# An antibody against a bacterial cupin domain

A tyrosine stood on a loop of our target, a bacterial cupin type-2 domain-containing protein, with several antibody side chains gathered around it. Nearby lay a hydrophobic patch of valine, isoleucine and leucine, and a glutamate on an adjacent strand. Every structure and binding effect described here was computed, and none was measured.

The target sequence: MRHVVSMEELIWKPFSVENSNGYEFQFGVVASDFTNAYSVDYVRVAPGGYSPVHIDPDNHAFYFMSGAGTVTIAGKVHAVGPGSIVKIPFGALHSIENTGQEYLVFMTIYDPPRSRG

The starting antibody Fv: VH: EVQLQESGPSLVKPSQTLSLTCSVTGDSVTNDYWSWIRKFPGNKLEYMGYILPSGRTHYHPSLKSRISITRDTSKNQYYLQLNSVTTEDTATYYCASEFRMVWGAGTTVTVSS VL: DIVLTQSPATLSVTPGDSVSLSCRASQSIDFKLHWYQQKSHESPRLLIKYSSIRESGIPSRFSGSGSGTDFTLSINSVETEDFGMYFCQQTYTGNQTFGGGTKLEIK

The predicted pose of the binder on its target:
Amino acid sequence: MRHVVSMEELIWKPFSVENSNGYEFQFGVVASDFTNAYSVDYVRVAPGGYSPVHIDPDNHAFYFMSGAGTVTIAGKVHAVGPGSIVKIPFGALHSIENTGQEYLVFMTIYDPPRSRG
Amino acid sequence: EVQLQESGPSLVKPSQTLSLTCSVTGDSVTNDYWSWIRKFPGNKLEYMGYILPSGRTHYHPSLKSRISITRDTSKNQYYLQLNSVTTEDTATYYCASEFRMVWGAGTTVTVSS
Amino acid sequence: DIVLTQSPATLSVTPGDSVSLSCRASQSIDFKLHWYQQKSHESPRLLIKYSSIRESGIPSRFSGSGSGTDFTLSINSVETEDFGMYFCQQTYTGNQTFGGGTKLEIK
């Protein structure tokens, strides 16, 4: 197990299915080689990108690192940018839009962990 | 409770533009992904597209050259325009809320010369 | 586009029978599959969302199951008001799609 990894070392992978518009991931930044309690991915959304309206089978939280966008949850649209923290409870309908001209970049933390990619 | 109601002409001639209105009550037209869906004779359903809270739109690729979804926030309405219609566009058209998963009653449009 | 294949196309039953309707996706859609009922001249009515979550007000005789590519809507003890069309819908992508429907009719 490597103890220290930088985001610049990792490769952004486009999401190959029609799950989202303009989404790219760095999967498994924290994964089962360290813990089975949660997992962490980095996500970026291209300018003009967005997610469908959806629910997920986990609690997940977003920590926004750069860019500008919105998160819609519980019937309300919230502006997000660097330093924004968004908590998405299990089963909550939500969506994300990039409303800026640069990549919207965030870390997402999953509980229970996701096994992808 | 959110309610949606479609309105517009029931008959449109080929090559003209089909224009429909969805009136939304119980929520703002900026607080959801508001969609248009149509049902053809024979019960085939086709998802046409939606307008996001930002005003950005998503259209099904097969319709992208002909479709426009717009809104008027002061009237709390959103609109479908479908250009250059043919008889194959004859369908019942529904507006719908993506977050609430509720549909309007639908309006039947016949494209005929 | 993600193709949803519903089977059977028509299901003829007597009230009191229990039935299962199938919806199969051309690729994994996780659990993002929804079931609607549509009776003649009415708007579609949501029954089951996200594979297995019954919508408020829907009778307990309706249930859903499945994930990935294979999904089932079950109706225990069909009642006369249950006859009509049943559609599945996926919302895994923004290019949402619907199944071709199953007609539930009286035998």

Numbering runs sequentially along each chain, without an antibody numbering scheme. The loop tyrosine was target Tyr50, and both antibody chains also began with a Tyr50. Each candidate was made from, and compared with, the best design so far, which we call the template.

## The CDR3 loops and target Val53

We began with heavy-chain Glu98 to Met, at a CDR-H3 position resting against target Val53. The candidate was a far poorer predicted binder, with no reliable placement on the target. Methionine might seem a natural partner for valine, but the position may have needed a polar tip.

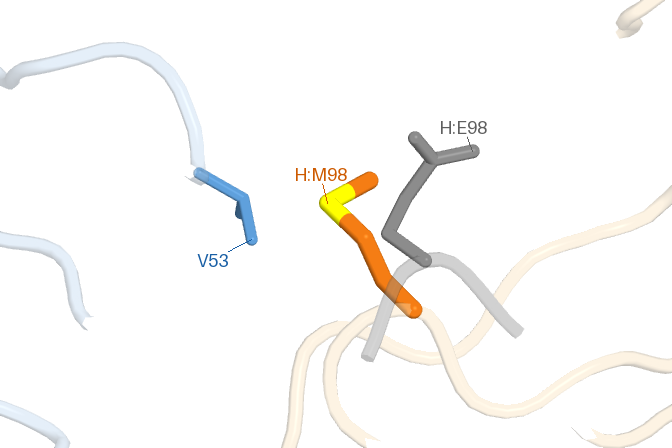
Heavy-chain Glu98 to Met beside target Val53, with the old side chain gray, the new one orange and the target blue. The close-ups each come from a single predicted structure, whose polar contacts are dashed; the discussion ignores those that don't recur across predictions.

The next mutation was light-chain Thr91 to Asn, where the threonine only grazed target Pro52. Predicted affinity was essentially unchanged, so the template stayed. The asparagine hydrogen-bonded to the backbone of target Val53, and light-chain Tyr92 reached target Phe15, but heavy-chain Arg56 left target Tyr50. Gains and losses may have cancelled.

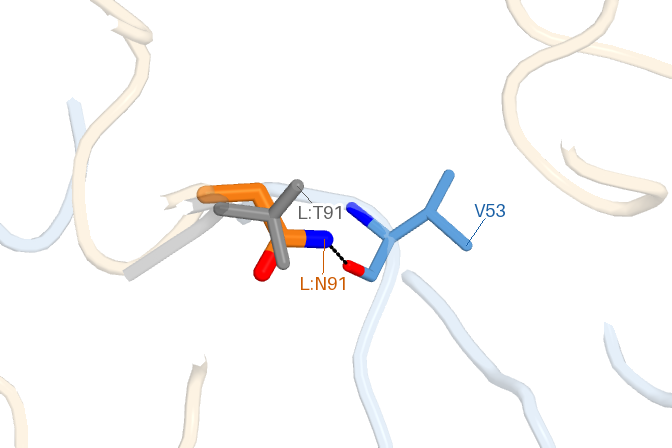
Light-chain Thr91 to Asn beside target Val53.

Heavy-chain Glu98 to Gln, beside target Val53, was then paired with light-chain Thr93 to Phe, which replaced a residue touching target Glu18. This candidate ranked better and became the template. Gln98 kept the valine contact, while Phe93 lay against target Val17. Glutamine plausibly preserved a polar tip without the cost of burying a charge, though this pair alone could not assign the credit.

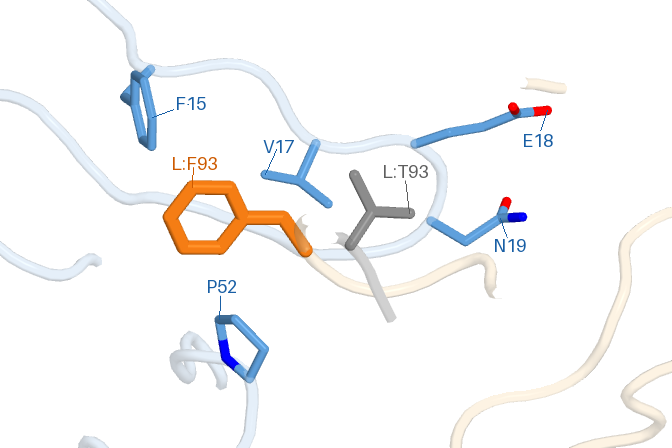
Light-chain Thr93 to Phe among target Phe15, Val17, Glu18, Asn19 and Pro52.

## CDR-H1, CDR-H2 and the light-chain loops

Heavy-chain Leu52 to Tyr came with light-chain Lys32 to Leu. The leucine at 52 had lain against target Tyr50 and Glu97, while the lysine had brushed target His54 and Ile55. Computed binding went down sharply, and no dependable complex emerged. A larger ring may have crowded CDR-H2, but either mutation could have been responsible.

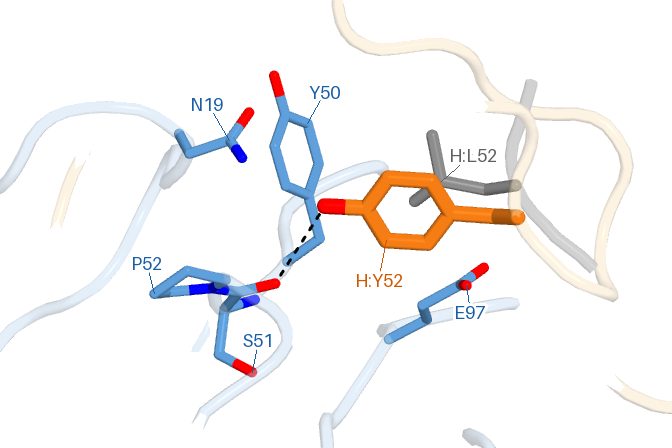
Heavy-chain Leu52 to Tyr near target Tyr50, Ser51, Pro52 and Glu97.

Another candidate combined heavy-chain Tyr33 to Arg and Arg100 to Ser with light-chain Lys32 to Tyr and Phe93 to Thr. Tyr33 had covered target Pro52 and Val53 and hydrogen-bonded to Ser95 and the Ser51 backbone. Arg100 and Lys32 were peripheral, and Phe93 touched target Val17. The modelled interface deteriorated severely, leaving the binding mode uncertain. Losing the well-connected tyrosine was a likely cause, though it was not isolated.

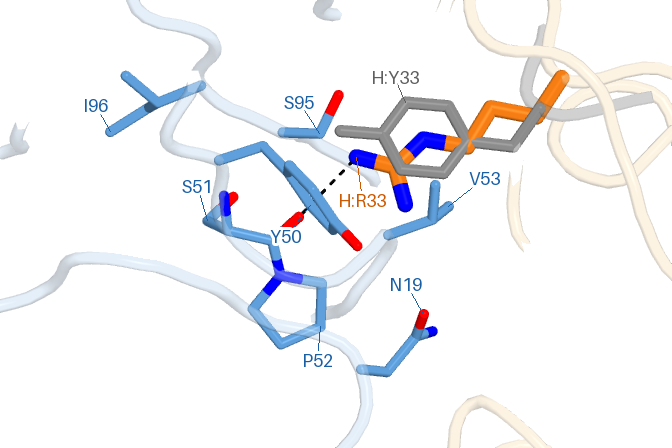
Heavy-chain Tyr33 to Arg near target Ser51, Pro52, Val53 and Ser95.

Heavy-chain Leu52 to Gln was tried with light-chain Tyr50 to Phe, Phe93 to Lys and Gly94 to Trp. Besides the CDR-H2 leucine, these replaced a ring on target His54, Ile55 and Leu93, another on target Val17, and a glycine skirting target Val17 and Glu18. The combination ranked far worse and could not be placed with confidence. Lost hydrophobic packing or the bulk of tryptophan might have explained it.

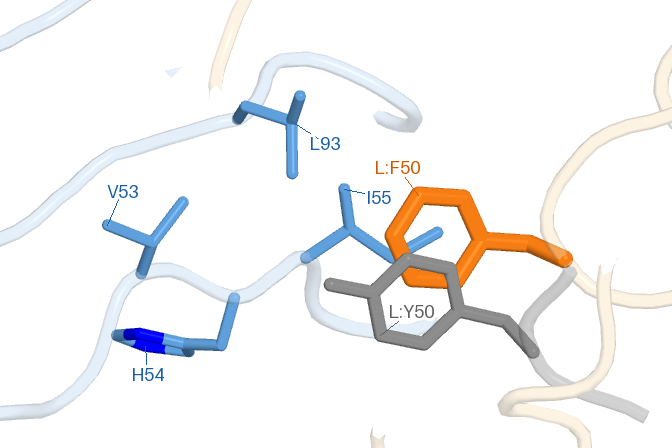
Light-chain Tyr50 to Phe beside target Val53, His54, Ile55 and Leu93.

Light-chain Phe93 to Thr, on its own, removed the ring from target Val17. Computed binding held level, and the template was retained. Threonine made no lasting target contact, while heavy-chain His58 settled against target Tyr50. Because this candidate differed from the start only by heavy-chain Gln98, the glutamine appeared to account for the earlier gain.

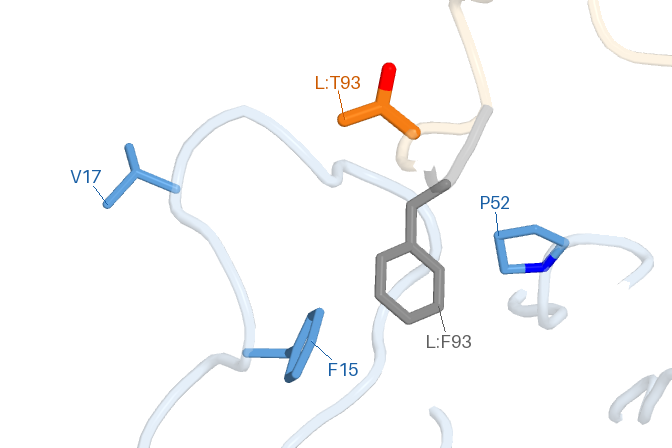
Light-chain Phe93 to Thr near target Phe15, Val17 and Pro52.

Heavy-chain Leu52 to Pro, Pro53 to Phe and Arg56 to Thr were joined by light-chain Phe93 to Tyr. The CDR-H2 residues had touched target Tyr50, Glu97, Val77 and Gly48, and Phe93 had met target Val17. Predicted affinity was much lower, with no convincing bound arrangement. Shifting a proline could have reshaped the loop, although no single mutation could be blamed.

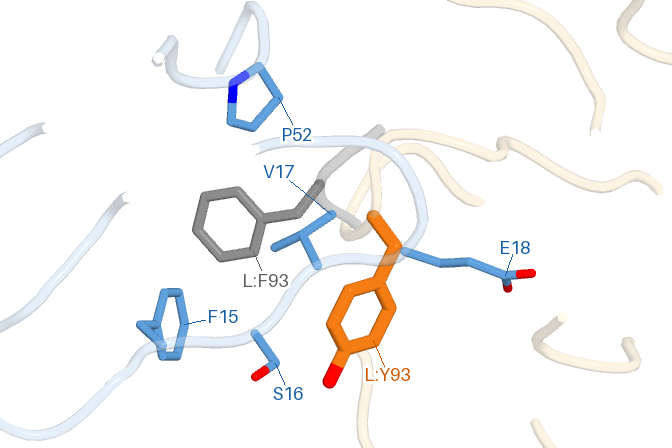
Light-chain Phe93 to Tyr, laid onto the template's pose, near target Phe15, Ser16, Val17 and Glu18.

## Around the three tyrosines at position 50

Heavy-chain Tyr50 to Leu altered a residue that, in this template, only skimmed target Tyr50. The result was a much poorer predicted binder whose position on the target was unresolved. So faint a contact did not explain the loss; perhaps the ring supported neighbouring antibody loops.

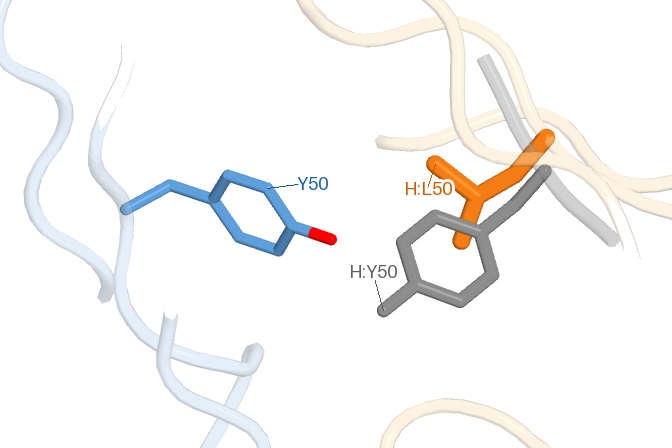
Heavy-chain Tyr50 to Leu facing target Tyr50.

Heavy-chain Leu52 to Tyr was then tested alone, at the spot against target Tyr50 and Glu97. It ranked far below the template and yielded no trustworthy complex. This mutation was therefore enough for a large predicted loss, presumably because the space suited a compact, branched side chain.

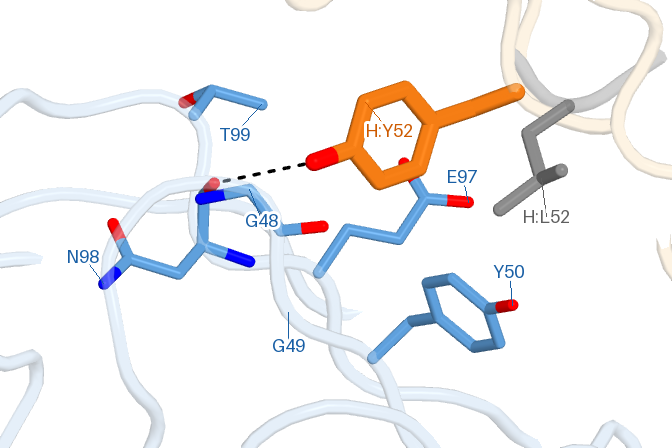
Heavy-chain Leu52 to Tyr near target Gly48, Tyr50, Glu97 and Asn98.

Light-chain Tyr50 to Phe, also alone, took the hydroxyl off the ring lying on target His54, Ile55 and Leu93. The modelled interface improved, giving us a new template. Phenylalanine kept those contacts, and the largely hydrophobic patch probably preferred a ring with no polar group to bury. Elsewhere, heavy-chain Tyr50 and His58 engaged target Tyr50 more closely and light-chain Tyr92 met target Phe15, while heavy-chain Tyr33 left target Pro52 and light-chain Phe93 left target Val17.

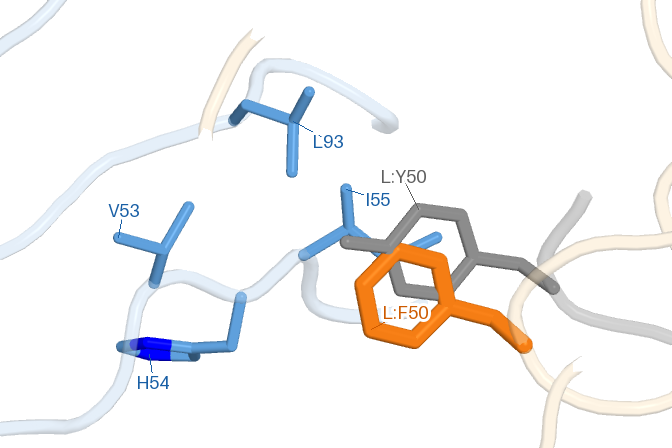
Light-chain Tyr50 to Phe against target Val53, His54, Ile55 and Leu93.

## The rings over target Val53 and Leu93

Heavy-chain His58 to Tyr accompanied heavy-chain Phe99 to His. The histidine at 58 had hydrogen-bonded to target Tyr50, and Phe99 had spanned target Val53, Thr72, Leu93, His94 and Ser95. Computed binding fell steeply, and the complex became ill-defined. A smaller, polar ring may have suited that patch badly, but the mutation at 58 could also have contributed.

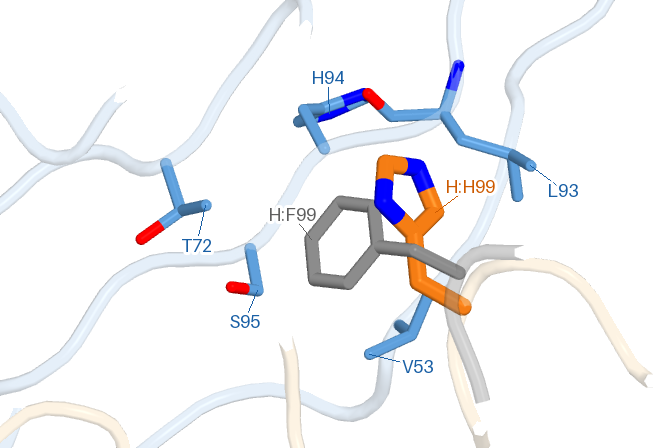
Heavy-chain Phe99 to His, laid onto the template's pose, among target Val53, Thr72, Leu93, His94 and Ser95.

We then saw heavy-chain Tyr33 to Asp with light-chain Phe50 to Leu. Tyr33 had packed and hydrogen-bonded around target Tyr50, Ser51, Val53 and Ser95, while Phe50 covered target His54, Ile55 and Leu93. This candidate ranked much worse, without a credible docked structure. Aspartate, like arginine before it, put a charge in place of a ring, though again another mutation clouded the inference.

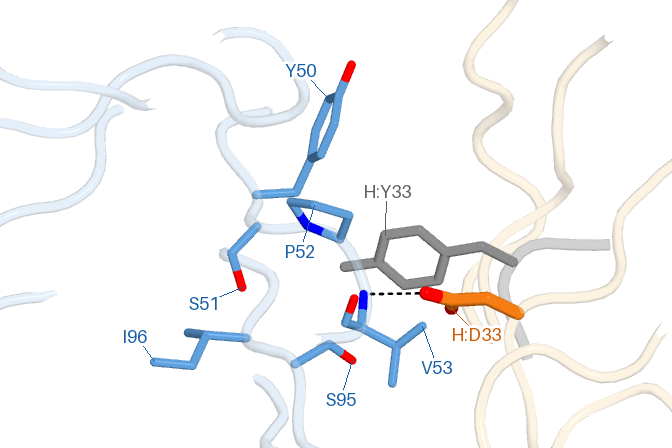
Heavy-chain Tyr33 to Asp near target Tyr50, Ser51, Pro52, Val53 and Ser95.

Heavy-chain Phe99 to Leu, by itself, changed the residue spread over target Val53, Thr72, Leu93, His94 and Ser95. Predicted affinity was far lower. Leucine still reached target Val53 and Leu93 but lost the rest. Several contacts with target Tyr50 and Phe15 also went, despite a new hydrogen bond from the light-chain Gly94 backbone to target Asn19. Hydrophobicity alone seemed insufficient without the breadth of a phenyl ring.

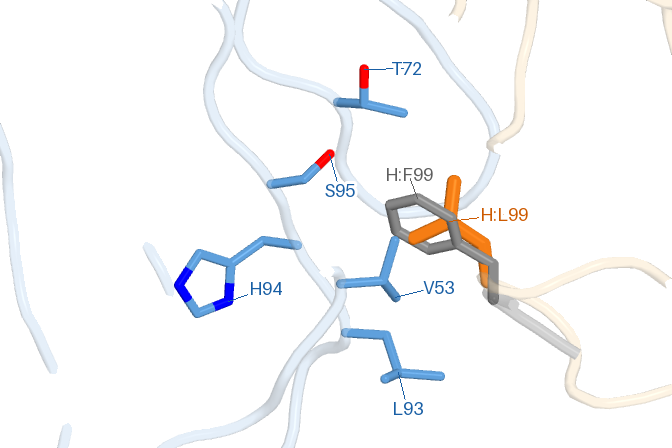
Heavy-chain Phe99 to Leu among target Val53, Thr72, Leu93, His94 and Ser95.

## The target loop from Tyr50 to Val53

Heavy-chain Arg100 to His was combined with light-chain Thr91 to Asn, Gly94 to Asn and Gln96 to Lys. Arg100 and Gln96 had no stable target partners, Thr91 grazed target Pro52, and the Gly94 backbone hydrogen-bonded to target Asn21. The candidate was a better predicted binder, and all four mutations entered the template.

Asn91 hydrogen-bonded to the backbone of target Val53, and Asn94 to that of target Tyr50, against which it also packed. Lys96 just reached target Pro52, while His100 stayed unengaged. Heavy-chain Tyr33 and Arg56 regained packing on the loop, heavy-chain Tyr50 and His58 loosened theirs, and light-chain Asp1 no longer sat near the like charge of target Glu18. Short amides plausibly suited the exposed backbone, but Asn91 alone had been neutral earlier, and no mutation could claim the gain.

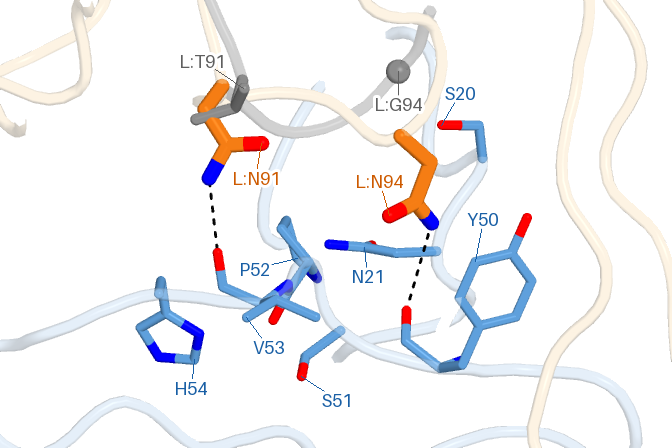
Light-chain Gly94 to Asn and Thr91 to Asn, with the old binder laid onto the new pose, near target Asn21, Tyr50, Pro52 and Val53.

Heavy-chain Leu52 to Gly removed the side chain touching target Tyr50 and Glu97. The modelled interface deteriorated greatly, and no well-defined complex remained. Glycine probably left a gap and loosened the loop. Together with the tyrosine result, this suggested a close requirement for size.

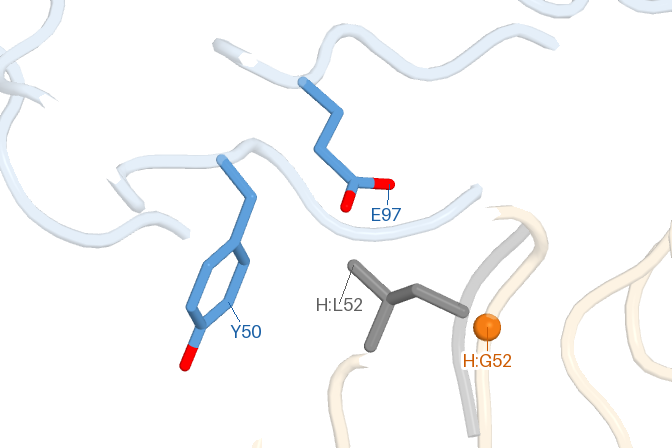
Heavy-chain Leu52 to Gly beside target Tyr50 and Glu97.

## What this target wants

The best design carried heavy-chain Gln98 and His100, and light-chain Phe50, Asn91, Phe93, Asn94 and Lys96. It ranked far better than the start, with a confidently predicted interface.

Its sequence: VH: EVQLQESGPSLVKPSQTLSLTCSVTGDSVTNDYWSWIRKFPGNKLEYMGYILPSGRTHYHPSLKSRISITRDTSKNQYYLQLNSVTTEDTATYYCASQFHMVWGAGTTVTVSS VL: DIVLTQSPATLSVTPGDSVSLSCRASQSIDFKLHWYQQKSHESPRLLIKFSSIRESGIPSRFSGSGSGTDFTLSINSVETEDFGMYFCQQNYFNNKTFGGGTKLEIK

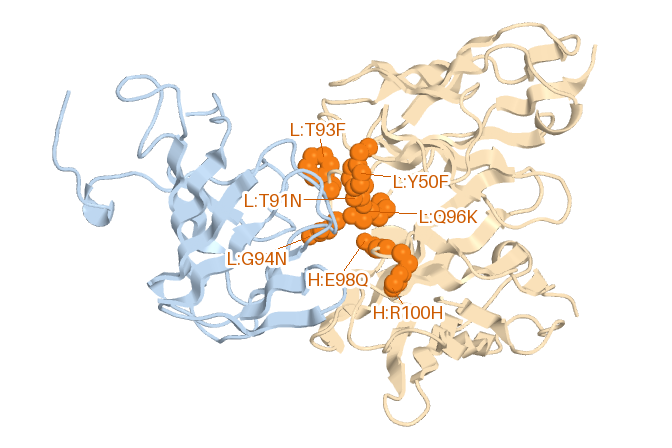
The whole final complex, with the target pale blue, the binder pale orange and the side chains that differ from the start as orange spheres.

The predictions favored phenylalanine at heavy-chain 99 and light-chain 50, covering the patch of target Val53, Ile55 and Leu93, with a neutral, polar glutamine at heavy-chain 98. Around target Tyr50 they favored leucine at heavy-chain 52 and tyrosine at heavy-chain 50. Heavy-chain Tyr33 supplied both packing and hydrogen bonds, and heavy-chain Ser54 and Arg56 complemented target Glu97, though none was tested alone. Asparagines at light-chain 91 and 94 fitted the target's loop backbone, while light-chain 93 accepted either threonine or phenylalanine.

The predictions argued against enlarging or removing the side chain at heavy-chain 52, against methionine at heavy-chain 98, and against leucine in place of the rings at heavy-chain 50 and 99. Less certainly, they disfavored a charge at heavy-chain 33.